# Tuning a nanobody against an FeS cluster biogenesis domain

The target is an FeS cluster biogenesis domain-containing protein from *Candidatus* Methanoliparum, possibly just one domain of it. The site spans a short helix, neighbouring strands and several loops, including the N-terminus.

Target: MGLITDRAAKELRSILEDESKKGRKLMVRIFLNGVNEYGPCFSLKLEDNLSDKDIKIIEKGIPLIFENSLKLEIGNLQIDYIDDQCCSGFTIKDVGINGGCGLNCSGCNR

Starting nanobody: QVQLQESGGGLVQAGGSLRLSCAASGSTISDYAVGWYRQAPGKQREFVAISAEDITEYAGSVKGRFTISRDNAKNTVYLQMNSLEPEDTAVYYCNVAWDRQRYWGQGTQVTVSA

This is the structural model for those sequences.
């Protein structure tokens, strides 16, 4: 539906709250981290800095930041959280594109 | 609603060049992320190129040989393909995307003979 799912927001909120208890007020940066056979790959990281080239938005209570040059790309992404018994983590996928960059569970054994 | 029509595909000898065009109607493409994907027989559709505002990216296999561009006045997206190889044989699809909506053309066949 939107840029960030309820599940991903819940997980990010938990992470940001834990960092806040350590005295760190962080935001979630979305950034371009390469290209694969399915297209541009985006990733998340935590940062405490904004530059004049950044856009900041609040989605489901999560402060998200990204470079202004990415705003059209960001408009086509969805951040989700996958919680399989085998592996878990965040995914960022372009809406309407099969495949993408994200969690790789190929080596997981239970 | 946006409609896309690709053209410019065909048969070309290895080492040759082709220029694909993608004419858009129903909306102007200046506000869209635009791109090219391709699908070879028996394979999944794969990324070729994307252009969005200040961002241009290419698949590693085509970087340096292919160039995406757009002409907003003509509402058209282009893919210039140089130094073509038989592995470039595929149906090429353009697409445009905005606000969680993605529109695809019908595709144009590119065949590169050895």

Numbering runs sequentially along each chain, not by an antibody scheme. Mutations are always in the nanobody, and each trial builds on the incumbent, the best design so far. Every structure and binding effect here is a computational prediction, not a measurement.

## Trial 1

Q: CDR2's I55 rests on target S69 and L70, while CDR3's A97 grazes target N76. What does I55V+A97E do?

A: It underperforms in silico, with no reliable pose. A buried charge could be responsible, as could the smaller valine.

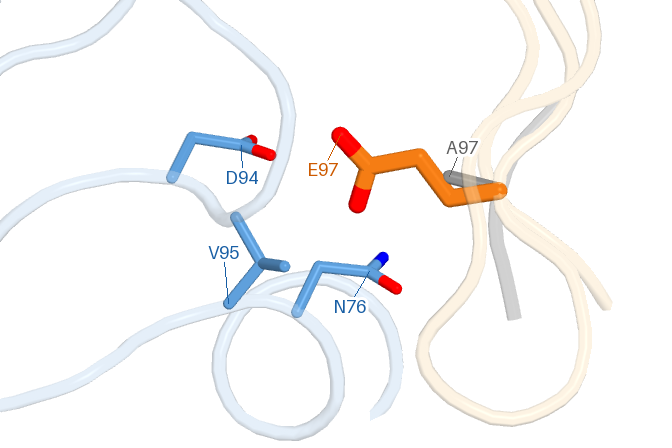
A97E (old side chain gray, new orange) overlaid on the earlier pose, near target N76, D94 and V95 (blue). Here and below, any dashes link polar atoms that lie close in one sampled model; the discussion ignores those that don't recur across predictions.

## Trial 2

Q: E57 in CDR2 lies against target L32 and V35. How does E57L+A97E fare?

A: The pair is predicted to be damaging, and docking is uncertain. Leucine should suit those greasy neighbours, so suspicion falls on the recurring A97E.

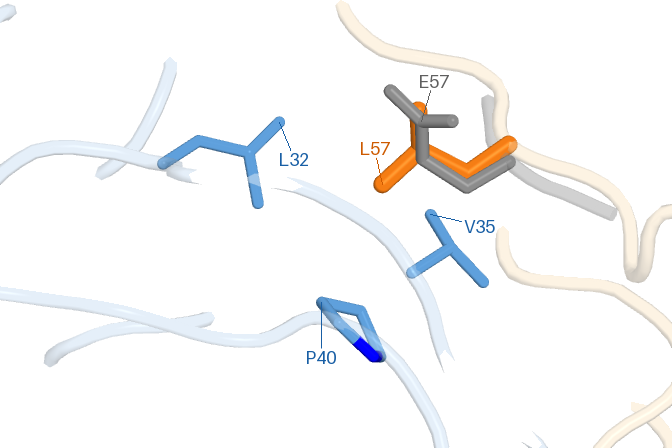
E57L with target L32, V35 and P40.

## Trial 3

Q: What about E57D+Q101F, changing that same glutamate and a CDR3 glutamine that brushes target N76?

A: This underperforms too, without a dependable pose. Aspartate keeps the charge with less reach, perhaps a poor fit for nonpolar surroundings.

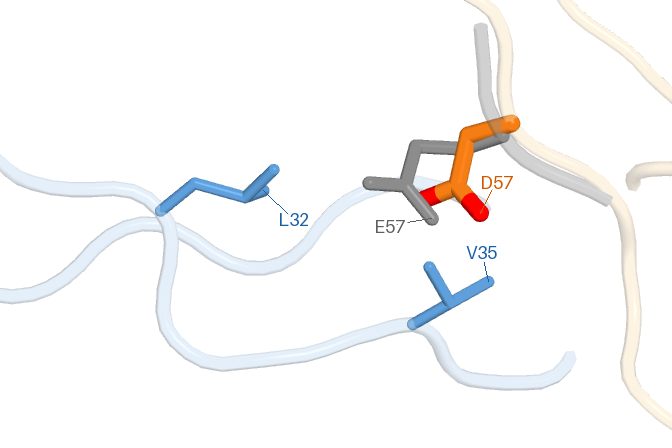
E57D overlaid on the earlier pose, with target L32 and V35.

## Trial 4

Q: CDR3's R100 touches target G2, L3 and G75 and hydrogen-bonds to the target backbone at G75 and L77. What follows from E57F+R100Y?

A: The prediction is damaging, with no settled binding mode. Tyrosine may be unable to reproduce arginine's hydrogen bonds.

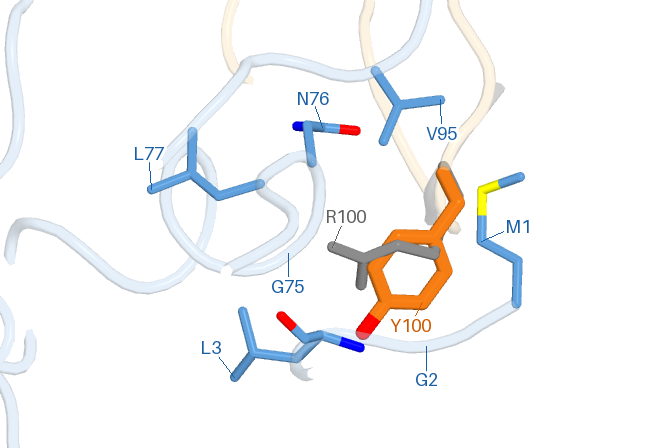
R100Y with target M1–L3, G75–L77 and V95.

## Trial 5

Q: And E57Y+R100Y, at the same two contact points?

A: The incumbent again comes out ahead, and the variant's placement is unclear. Since both trials share R100Y, neither judges an aromatic at 57 separately.

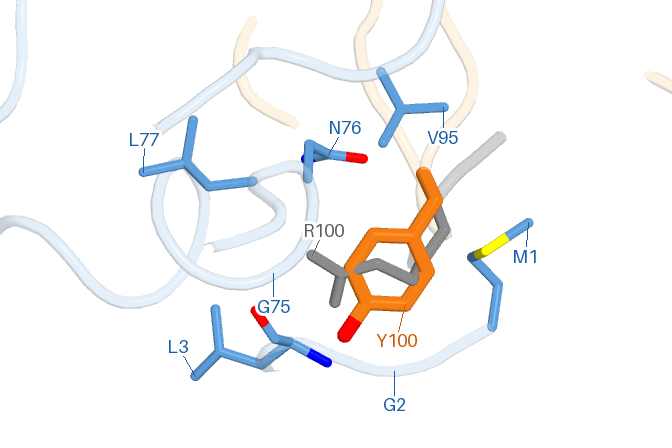
R100Y beside target M1–L3 and G75–L77.

## Trial 6

Q: In CDR2, I50 leans on target P40 and Y58 skims target V35. What does I50V+Y58N bring?

A: It underperforms in silico and yields no trustworthy pose. Both side chains shrink, possibly costing hydrophobic contact.

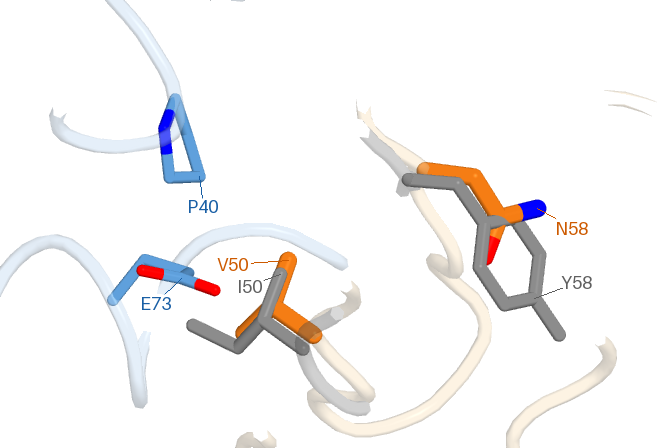
I50V+Y58N with target P40 and E73.

## Trial 7

Q: CDR2's A52 sits against target E73. What is the effect of A52G?

A: It is predicted to be advantageous and becomes the incumbent. G52 only grazes target L72 and E73, but nanobody E53, A97 and R102 gain contacts with target L72, N76 and G96, respectively. R100 loses its contact with target L3 and its backbone-to-backbone bond with G75. Removing the methyl may let the loop settle against the helix.

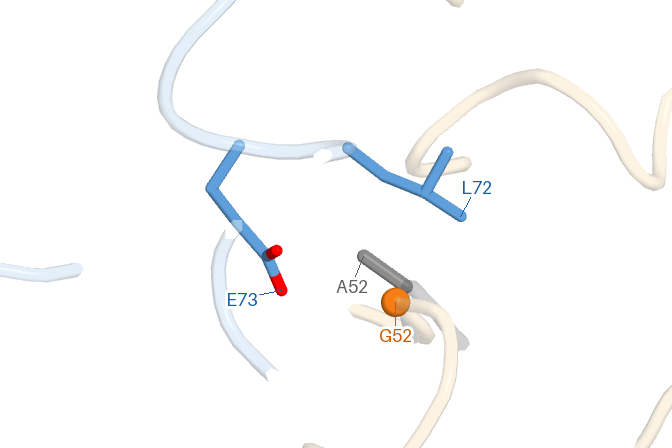
A52G with target L72 and E73.

## Trial 8

Q: R100 now hydrogen-bonds to the target backbone at G2, G75 and L77. CDR3's R102 forms a salt bridge with target D94 and touches G96 and I97. How does R100F+R102N compare?

A: It underperforms heavily, with no credible pose. Phenylalanine's side chain cannot hydrogen-bond and asparagine cannot form a salt bridge, so both losses may matter.

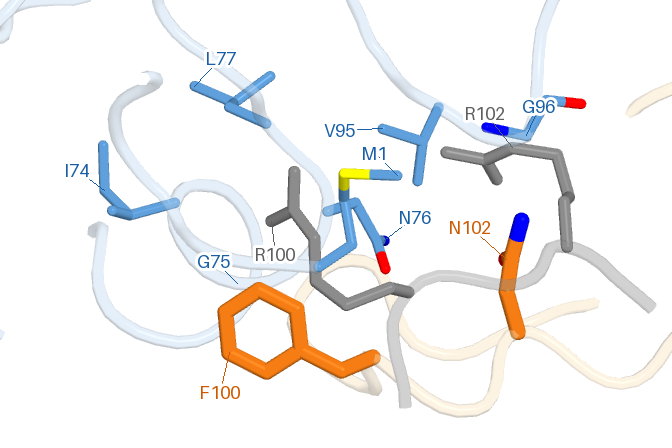
R100F+R102N with target M1, I74–L77, V95 and G96.

## Trial 9

Q: CDR1's S30 lightly meets target L72. What happens with S30A+R102W, which also replaces target D94's partner?

A: Severe damage is predicted, and docking is unresolved. Losing the salt bridge seems likelier to matter than trimming a peripheral serine.

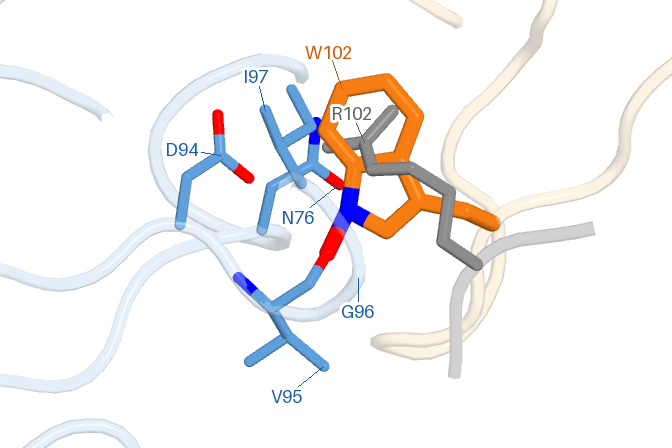
R102W with target N76 and D94–I97.

## Trial 10

Q: E57A+R100E alters the residue beside target L32 and V35 and the arginine bonded to target backbone. What results?

A: The variant falls far behind in silico, with no convincing pose. Glutamate cannot donate hydrogen bonds to backbone carbonyls, a plausible cause.

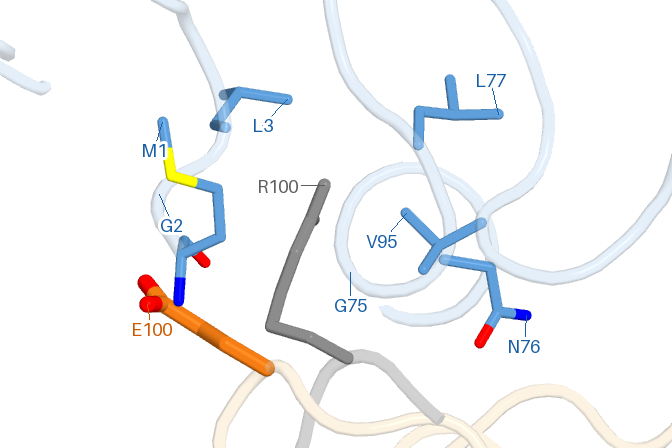
R100E with target M1–L3, G75–L77 and V95.

## Trial 11

Q: CDR1's A33 contacts target L72 and E73, and E57 still meets target L32 and V35. What does A33K+E57Y do?

A: It outperforms by a wide margin in silico and takes over as incumbent. K33 keeps the contact with target L72 and forms a salt bridge to D94. Y57 lies across target L32, P40 and E73 and hydrogen-bonds to E73, although two framework hydrogen bonds disappear. Tyrosine's ring and hydroxyl seem suited to this mixed patch, but either mutation could drive the gain.

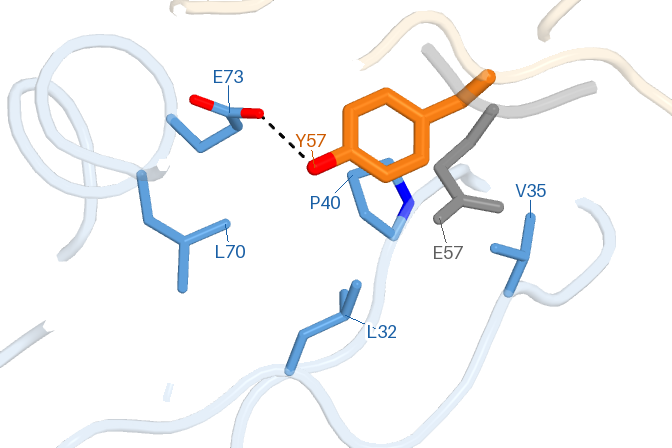
E57Y with target L32, V35, P40, L70 and E73.

## Trial 12

Q: K33 and R102 both pair with target D94, and R102 also bonds to target V95's backbone. How does K33H+R102K perform?

A: It is predicted to be damaging. H33 shifts to target E73 and N76, losing its salt bridge. K102 keeps its own but loses the V95 bond and the contact with target I97. Charge alone may not replace arginine's branched tip.

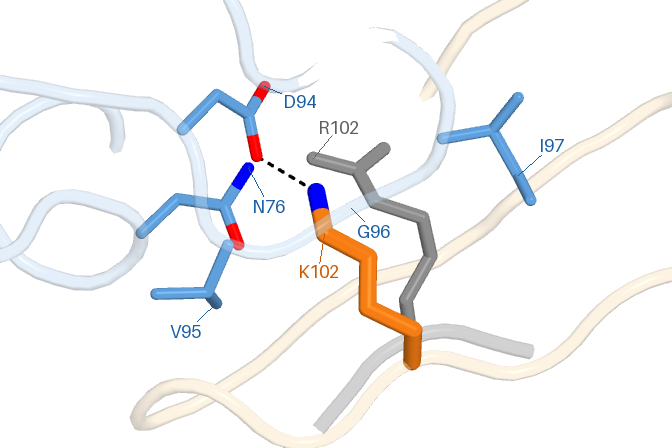
R102K with target N76 and D94–I97.

## Trial 13

Q: K33 touches target L72 and D94, while A97 meets target N76. What comes of K33A+A97V?

A: This outperforms in silico and is the new incumbent. The restored A33 retains target L72, and V97 contacts target N76 and V95. Valine plausibly fills space that alanine leaves. The K33 salt bridge appears dispensable, hinting that Y57 contributed to the earlier gain.

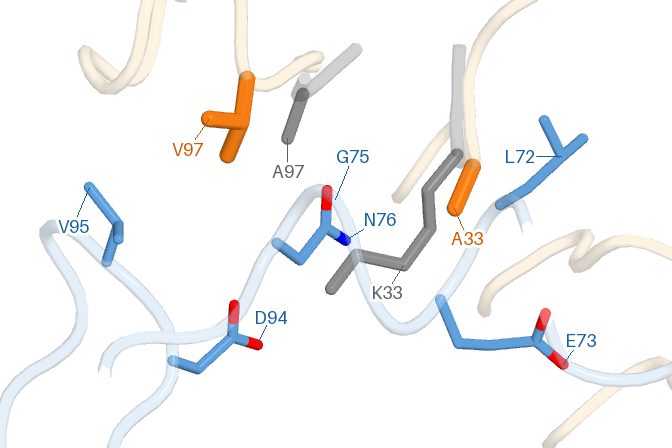
K33A+A97V with target L72, E73, G75, N76, D94 and V95.

## Trial 14

Q: S30 grazes target L72, and R102 engages target D94, V95 and I97. What about S30Y+R102K?

A: A large loss is predicted. Y30 still only skims the target, K102 keeps just the salt bridge, and framework W104 loses target I97. This again suggests that arginine's extra contacts matter, though Y30 may share the blame.

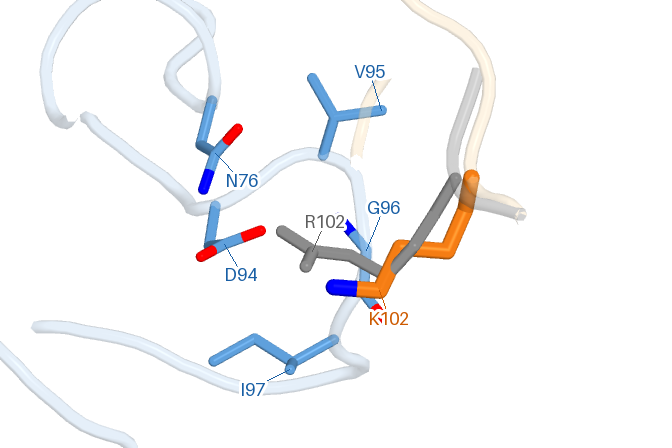
R102K beside target N76 and D94–I97.

## Trial 15

Q: CDR2's E53 contacts target S69, K71 and L72, with a backbone hydrogen bond to E73. I55 now only brushes target L32, L70 and E73. How does E53I+I55L fare?

A: It is predicted to be tolerated, roughly tying the incumbent, which stays. I53 retains only target L72, and L55 remains marginal. The contacts do not explain why these losses cost so little.

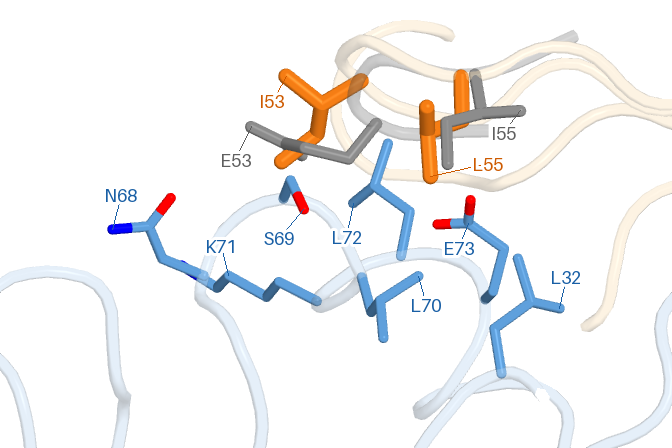
E53I+I55L with target L32 and N68–E73.

## Trial 16

Q: CDR1's Y32 makes glancing contact with target L72. What does Y32T change?

A: The result is neutral in silico, so the incumbent stands. T32 and the backbone of A33 hydrogen-bond to target N76, while V97 loses target V95 and R100 loses target M1. These changes may cancel out.

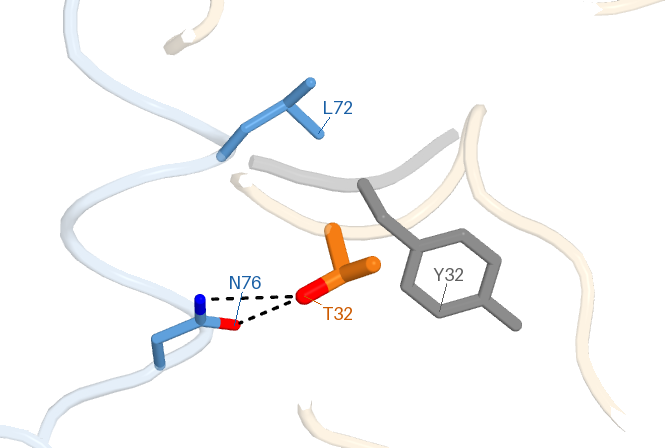
Y32T with target L72 and N76.

## What this target wants

The best design comes from trial 13 and carries A52G+E57Y+A97V. It far outperforms the start in silico, with a confidently modelled interface.

Final nanobody: QVQLQESGGGLVQAGGSLRLSCAASGSTISDYAVGWYRQAPGKQREFVAISGEDITYYAGSVKGRFTISRDNAKNTVYLQMNSLEPEDTAVYYCNVVWDRQRYWGQGTQVTVSA

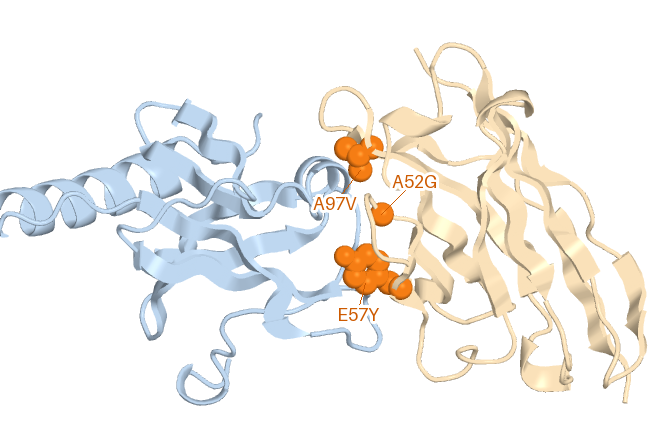
The final complex, target pale blue and nanobody pale orange, with side chains changed from the start as orange spheres.

The predictions favor two CDR3 arginines: R100 to hydrogen-bond with the target backbone at G75 and L77, and R102 to engage target D94, V95 and I97. Every variant replacing either underperforms, even with lysine at 102, though each also carries a second mutation.

They also favor glycine at 52 beside the helix, the only gain traced to a single mutation. Tyrosine at 57 appears to suit target L32, V35, P40 and E73, and a compact hydrophobic valine at 97 fits against target N76 and V95. Around these, nanobody I50 covers target P40, F47 meets target E37–G39, and Y37 and W104 contact target I97.

Nanobody positions 32, 53 and 55 look more forgiving, and alanine suffices at 33. The predictions argue against replacing the arginines and, more tentatively, against glutamate at 97 or shrinking 50 and 58 together.